# Nanobody variants against a bacterial plasmid stabilization protein

Target, a bacterial plasmid stabilization protein: MKIVWTDEALADIEWIVEQVAEYASPESAYRYLEEFEKIVELASHFPKMGKLGQVKGTRELYPIKGKYRIVYHQPSENILEVITVVMARKLYP

Starting nanobody, numbered sequentially along the chain: QVQLQESGGGLVQPGGSLRLSCAASGFTGGSYYDYWVRQAPEKGLEWVSTIRGSTGKIYYADSVKGRFTVSRDNAKNTLYLQMNSLKPEDAAQYYCAKFGVDSSGYYGLYRGQGTQVTVSS

This is the structural model for those sequences.
């Protein structure tokens, strides 16, 4: 299954990576990106692995020991689309 | 198909210099992040440097700051690591990694096969 990221999700990733680089370390920022990509890649093979999302038709992944929430859906059988990445305690939508 | 190919490794004496290259193909335009990472036998995978694609901002590990310089040539789709004042603790397999989009519009974090750097007195 192929992975697509919305413009919002890419902006979210860049913001998170830069915040982690500033407030933790650049090494942690690299590790976070690696973990985000790895769990999304895994979900592309097992699209129902995510918890049913608060928005109808979406599912959620909780990387980084549950600190973040990745919201995704399948616009088609062959595409997994990442909609947004937020801190898990943040209201979404 | 995305491919990353590292080159430029070799054997060098302490205090010497090497320049590593990472030739990229299959990406559409630039990447969001470019990385150098390394793996030494006893430490596992260690982060070395980052370039943020959108701003060109560069980060270095404290262990290499002032000795290593990362750069890129977007026209050649090539990432470089200039390594000066090499120390025995710099000996490792060096990998480039890129977070970006392939020619079909799909995103991923891609890593090359690596190039070996050996530093011996």
């Amino acid at each position: 299954m192929k992975i697509v990221w919305t413009d919002e999700a890419l902006a979210d990733i860049e913001w998170i990576v830069e915040q982690v680089a500033e407030y933790a370390s650049p090494e942690s920022a690299y590790r976070y990106l690696e973990e985000f990509e790895k769990i999304v890649e895994l979900a592309s093979h097992f699209p129902k692995m995510g918890k049913l999302g608060q928005v109808k038709g979406t599912r959620e992944l909780y990387p980084i020991k549950g600190k973040y929430r990745i919201v995704y859906h399948q616009p088609s059988e062959n595409i997994l689309e990442v909609i947004t990445v937020v801190m898990a305690r943040k209201l979404y939508p | 198909q995305v491919q990353l190919q590292e080159s430029g490794g070799g054997l060098v004496q302490p205090g010497g210099s090497l320049r590593l290259s990472c030739a990229a193909s299959g990406f559409t335009g630039g990447s969001y992040y470019d990385y150098w990472v390394r793996q030494a036998p006893e430490k596992g995978l260690e982060w070395v440097s980052t370039i943020r694609g959108s701003t060109g901002k560069i980060y270095y590990a404290d262990s290499v700051k002032g000795r290593f310089t990362v750069s890129r040539d977007n026209a050649k789709n090539t990432l470089y690591l200039q390594m000066n004042s090499l120390k025995p603790e710099d000996a490792a397999q060096y990998y480039c990694a890129k977070f970006g989009v392939d020619s079909s519009g799909y995103y991923g974090l891609y890593r090359g096969q690596g190039t070996q750097v050996t530093v011996s007195s």

All structures and binding outcomes described here were computed, and none was measured experimentally.

## 1. R52K

R52K, in CDR2 of the starting nanobody, was predicted to weaken binding. Arginine had formed salt bridges with target E14 and E18, whereas lysine only lay against E18, and binder S54 and Y59 lost their hydrogen bonds to these glutamates. Since the charge was unchanged, arginine's broad guanidinium group was probably better shaped to span the pair.

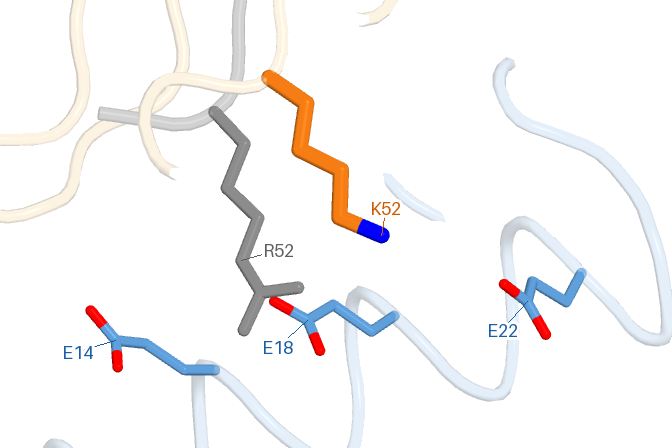
R52K beside target E14, E18 and E22, with the old side chain in gray, the new one in orange and target residues in blue. Throughout, dashed lines are the polar contacts of just the one model drawn; the text follows the consensus of the predictions, so the two can differ.

## 2. Y33R

Computed binding fell sharply with Y33R in CDR1. The parent's tyrosine rested on target V17 and hydrogen-bonded to E18, but the variant could not be placed reliably on the target. A positive charge near E18 apparently could not replace a ring suited to the nonpolar valine.

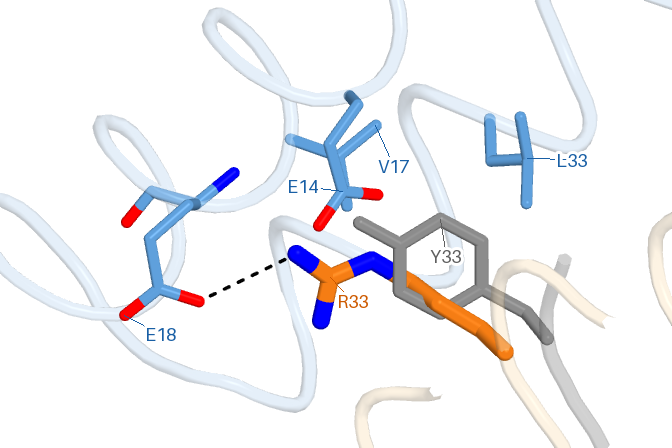
Y33R with target E14, V17, E18 and L33.

## 3. Y35A+Y107W

Together, Y35A+Y107W were predicted to diminish binding. In CDR1, A35 still met target Y30 but no longer reached L33, while W107 in CDR3 preserved the contacts with target W5 and L10. Binder Y33 picked up target Y30 and L33, and both it and binder Y59 lost their hydrogen bonds to E18. Rearrangement around the space left by Y35 is a plausible cause, although neither change was tested alone.

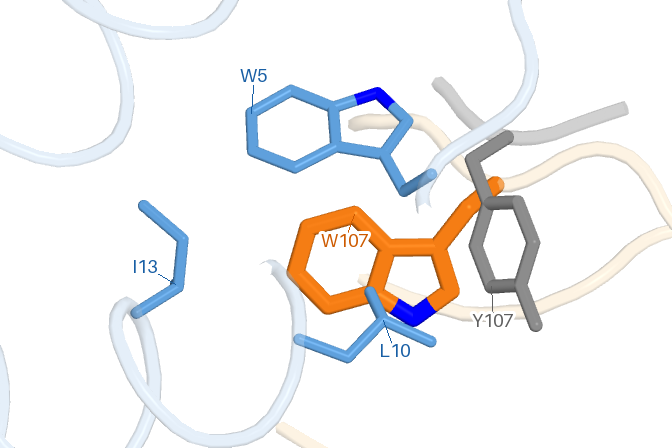
Y107W with target W5, L10 and I13.

## 4. L109H

The CDR3 change L109H was predicted to weaken binding severely. Leucine had lain along target E34 and E37, presumably against the hydrocarbon portions of their side chains. A rigid, polar imidazole may fit that surface poorly, but no dependable model of the complex emerged to show this.

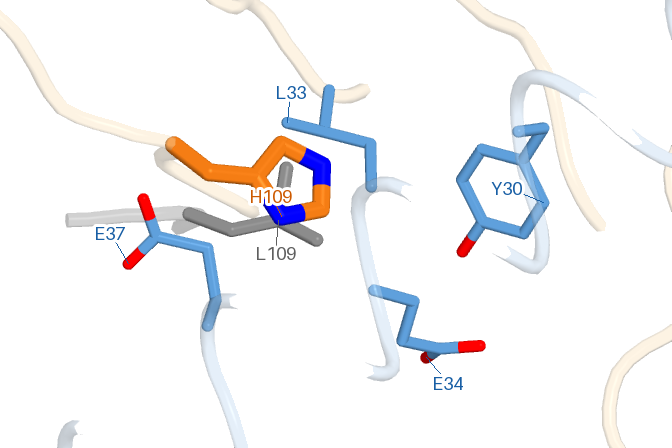
L109H with target Y30, L33, E34 and E37.

## 5. Y35D

With Y35D, computed binding went down steeply. The tyrosine had covered target Y30 and L33, and the aspartate variant had no well-defined binding position. Burying a short, charged side chain against these hydrophobic residues would probably be costly. The starting nanobody remained the parent.

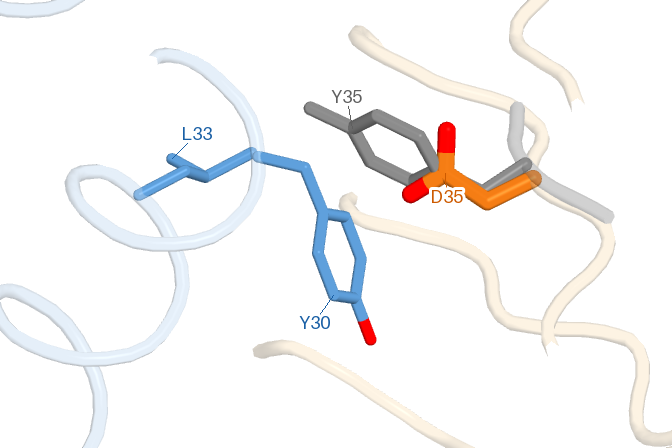
Y35D with target Y30 and L33.

## 6. Y32I+D102E

Y32I+D102E was predicted to boost binding, and this design became the parent. In CDR1, Y32 had leaned on target L10, whereas I32 only grazed L10 and E14. In CDR3, E102 formed a salt bridge with target K2, where the shorter aspartate had no stable partner. Binder Y33 also gained contact with target E14, and binder F99 with target L10. The charge pair or the repacking could have helped, but the two changes were not separated here.

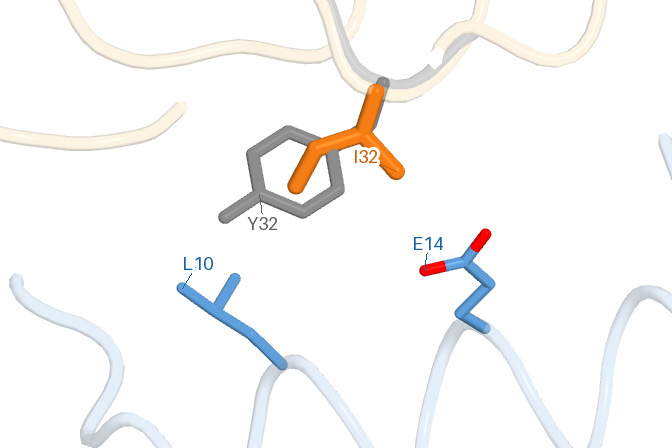
Y32I with target L10 and E14.

## 7. Y106L

Y106L in CDR3 lowered computed binding. Tyrosine had extended across K2, I3 and V4 of the target's N-terminal strand, while leucine reached only K2. The backbone hydrogen bond from binder L45 to target R31 also disappeared. Leucine seems to have given up coverage of the strand without offering a polar interaction in return.

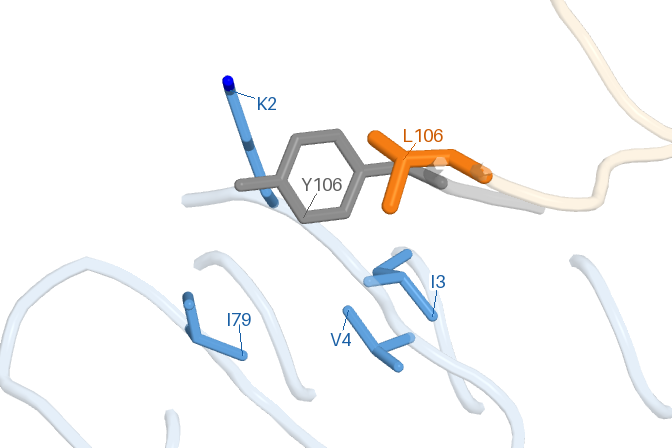
Y106L with target K2, I3, V4 and I79.

## 8. Y35N

Y35N was predicted to diminish binding greatly. Asparagine retained target Y30 but lost L33, and binder Y33 exchanged its contacts with target E14 and E18 for one with A29. Because a neutral residue also fared badly, charge alone was unlikely to explain the earlier aspartate result. The position appeared to need a large aromatic side chain.

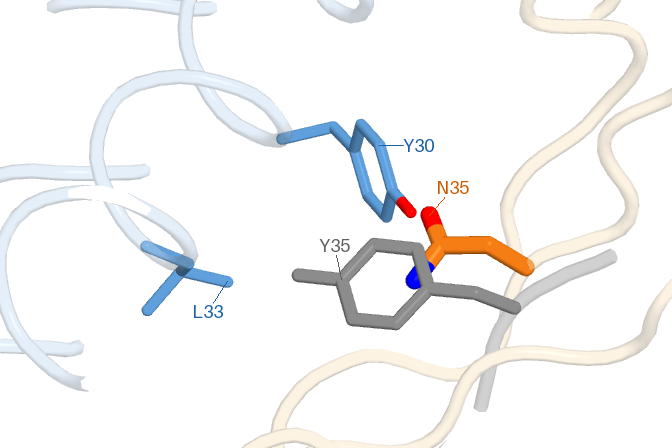
Y35N with target Y30 and L33.

## 9. Y106T

Computed binding went up with Y106T, which was carried forward. Threonine kept the contact with target K2 and replaced the ring's packing against I3 and V4 with a hydrogen bond to the I3 backbone. Binder F99 lost its contact with target L10. An exposed strand edge offers unpaired backbone groups, and a compact polar residue may satisfy them better than tyrosine or leucine can.

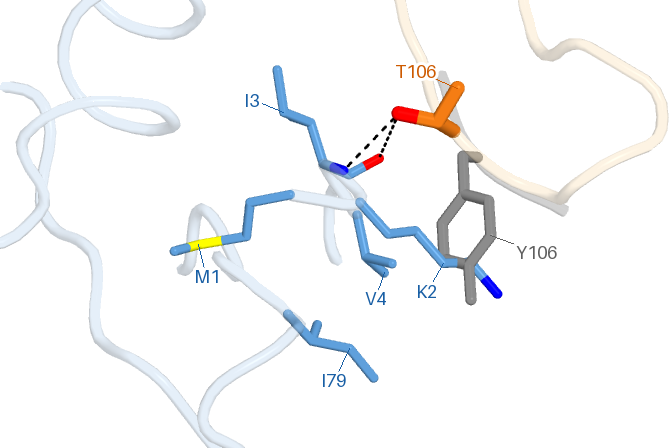
Y106T with target M1, K2, I3, V4 and I79.

## 10. T28A

T28A in CDR1 was predicted to strengthen binding. Neither threonine nor alanine made a persistent contact with the target, so the contacts did not explain the gain. The change was kept, giving a parent with T28A+Y32I+D102E+Y106T.

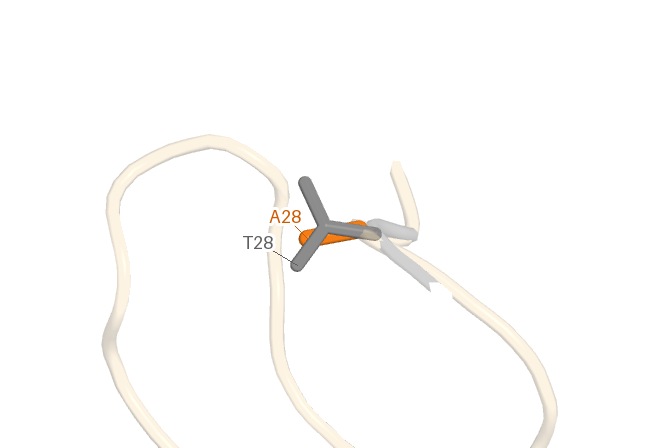
T28A, with no target residue near enough to be drawn.

## 11. E102D+T106H

E102D+T106H left computed binding essentially unchanged, and the parent was retained. Neither acidic residue at binder position 102 engaged the target steadily, so the salt bridge of design 6 had not persisted. Histidine preserved threonine's contact with target K2 and its hydrogen bond to the I3 backbone, and added packing against I3. This was consistent with the bond mattering more than the residue supplying it.

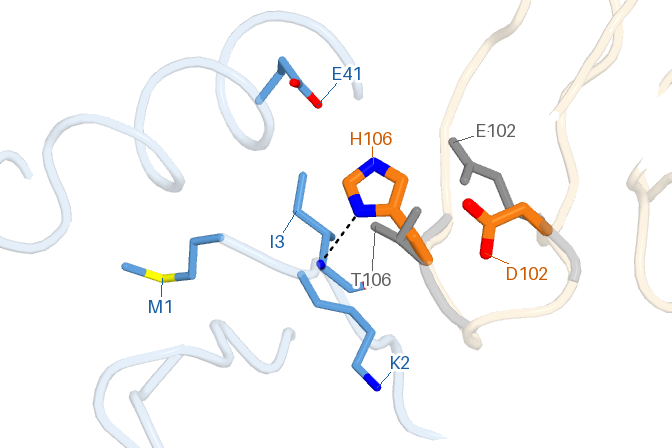
E102D+T106H with target M1, K2, I3 and E41.

## 12. T106Y

The reversion T106Y was predicted to weaken binding markedly. Tyrosine lay against target K2 and V4 but lacked the hydrogen bond to I3, and the backbone hydrogen bond between binder S104 and target K2 was lost as well. As in design 9, hydrogen bonding along this strand seemed to be worth more than bulk.

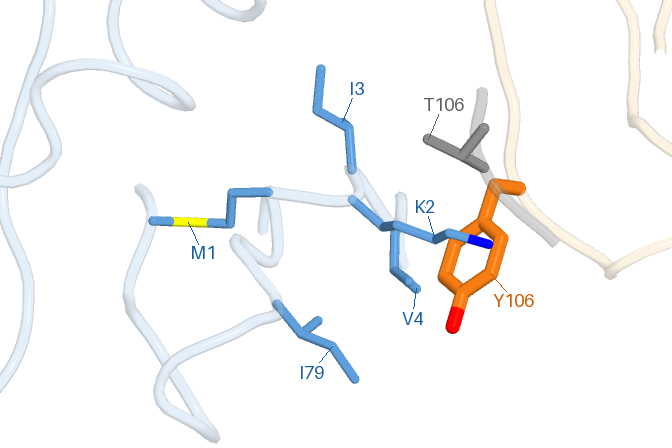
T106Y with target M1, K2, I3, V4 and I79.

## 13. Y59N

Computed binding went down with Y59N in CDR2. Tyrosine had hydrogen-bonded to target E18 while contacting A21 and P26. Asparagine kept only P26, probably because it was too short to span the site. Farther away, binder T106 lost its contact with target K2 and its hydrogen bond to I3, resting against I3 instead.

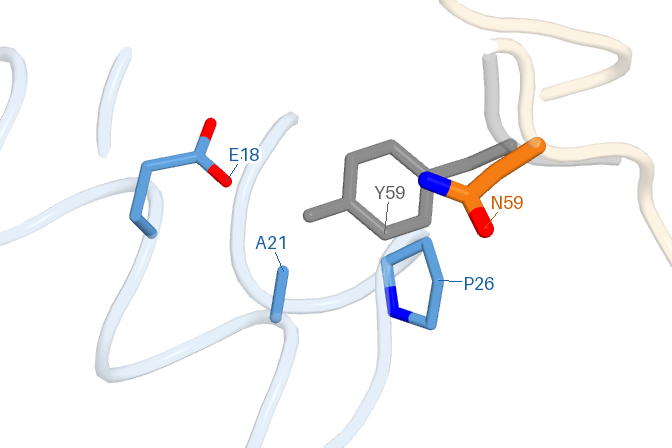
Y59N with target E18, A21 and P26.

## 14. Y35I+Y59K

A large drop in computed binding followed Y35I+Y59K. I35 touched target Y30 but not L33, and K59 formed a salt bridge with target E18 while losing A21 and P26. Framework contacts around target Y30 were reorganized, and backbone hydrogen bonds to target R31 and K2 disappeared. The new charge pair evidently did not make up for removing both rings, though each change's share was unresolved.

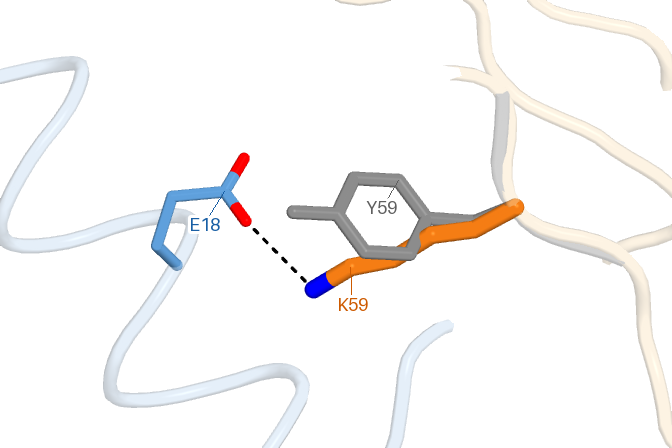
Y59K with target E18, the old binder superimposed on the new pose.

## 15. I32V+L109I

The pair I32V+L109I was predicted to diminish binding. V32 settled against target E14, which isoleucine had only brushed, and I109 added target L33 to the existing contacts with E34 and E37. However, binder Y33 and R52 both lost their packing against E14, which may have outweighed those additions.

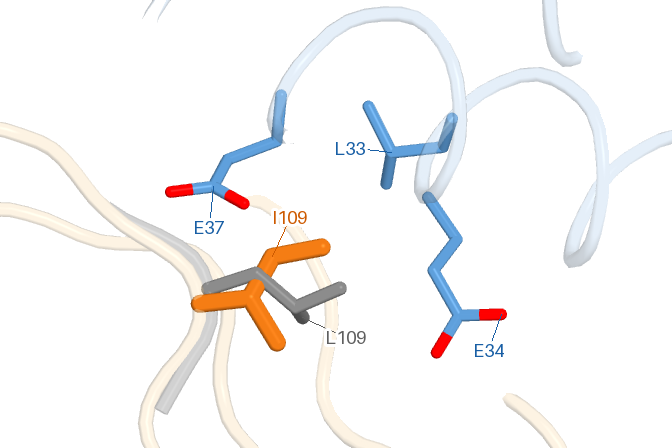
L109I, from the paired change, with target L33, E34 and E37.

## 16. L109I

On its own, L109I also reduced computed binding. Isoleucine again reached target L33 as well as E34 and E37, and binder Y33 again lost target E14. I32V was therefore not needed for a decline. Branching nearer the backbone may have altered how the nanobody sat on the target, despite the added contact.

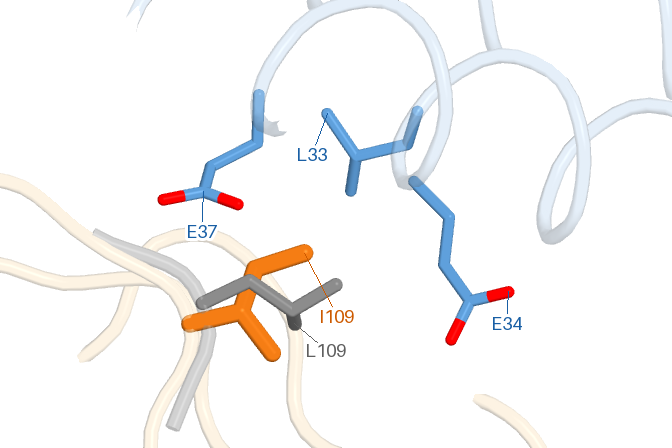
L109I with target L33, E34 and E37.

## 17. K57N

K57N in CDR2 was predicted to weaken binding substantially. Lysine had made only glancing contact with target E18, and asparagine had no lasting partner. Binder Y59 lost target A21, and binder T106 lost both target K2 and its bond to I3. A positive charge near this acidic helix may have helped at a distance, but the slight direct contact did not explain so large an effect.

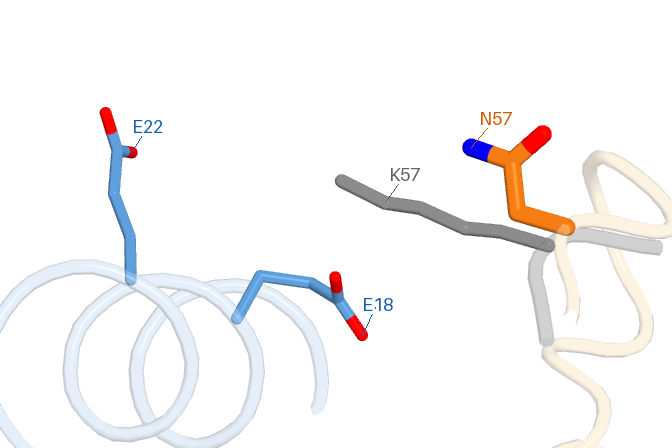
K57N with target E18 and E22.

## 18. R52K+Y107D

Computed binding declined with R52K+Y107D. This time K52 kept the salt bridges to target E14 and E18. D107 retained the main-chain pairing with target I3 and the contact with W5, and added a hydrogen bond to the W5 backbone, but lost V4 and L10. Binder F99 gained target L10 and I13, while binder T106 lost its bond to I3. Reduced hydrophobic coverage at 107 may have contributed, although R52K had already been unfavorable alone.

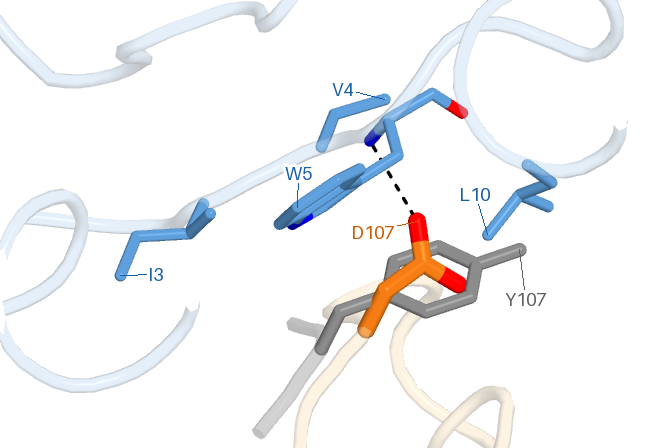
Y107D with target I3, V4, W5 and L10.

## 19. Y33D+G108L

Y33D+G108L was predicted to diminish binding. D33 merely skimmed target V17 and lost tyrosine's contacts with E14 and E18. In CDR3, where glycine had scarcely reached target E37, L108 contacted W5, I13 and E37 and made a backbone hydrogen bond to E37. The nanobody shifted on the target, and its R52 lost the salt bridges to E14 and E18. The added hydrophobic contact apparently did not offset the disruption around these glutamates.

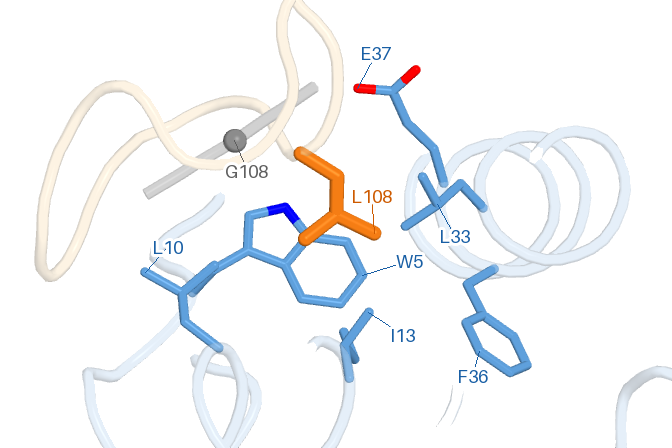
G108L with target W5, I13, E37 and nearby residues, the old binder superimposed on the new pose.

## The final design and what the target favors

The best variant was design 10, carrying T28A+Y32I+D102E+Y106T. It was predicted to bind far more strongly than the starting nanobody, and its interface was modelled with confidence.

Final sequence: QVQLQESGGGLVQPGGSLRLSCAASGFAGGSIYDYWVRQAPEKGLEWVSTIRGSTGKIYYADSVKGRFTVSRDNAKNTLYLQMNSLKPEDAAQYYCAKFGVESSGTYGLYRGQGTQVTVSS

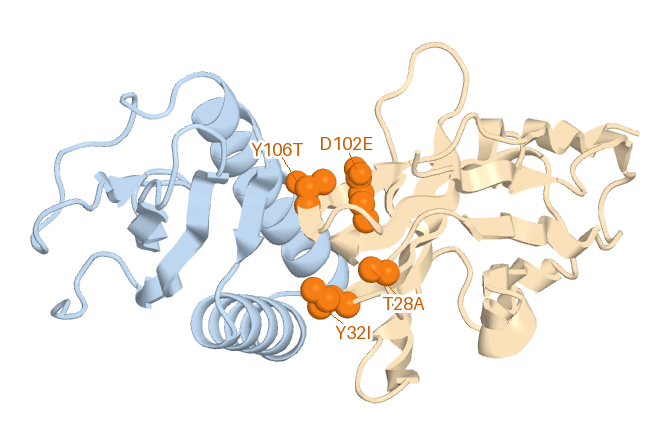
The whole final complex, with the target in pale blue, the binder in pale orange and side chains that differ from the start as orange spheres.

At the target helix bearing E14, V17, E18 and A21, the predictions favored binder residues that combined packing with polar bonds: tyrosines at 33 and 59 and arginine at 52, supported by S54 and a nearby lysine at 57. Target Y30 and L33 were best covered by tyrosine at binder position 35, with framework V37, L45 and W47 engaging the same region. Beside target E34 and E37, leucine at 109 was preferred to isoleucine or histidine.

Along the target's N-terminal strand, the predictions favored a residue at 106 able to hydrogen-bond to the backbone, such as threonine or possibly histidine. Binder S104 and Y107 added backbone bonds, and Y107 also covered target V4, W5 and L10. Alanine at 28 helped for no evident structural reason, and I32 and E102 were shown to help only as a pair.

The predictions argued against small or charged replacements for the binder's tyrosines at 33, 35 and 59, against tyrosine or leucine at 106, and against removing the charge at 57. They generally disfavored new contacts that came at the expense of the network around target E14 and E18.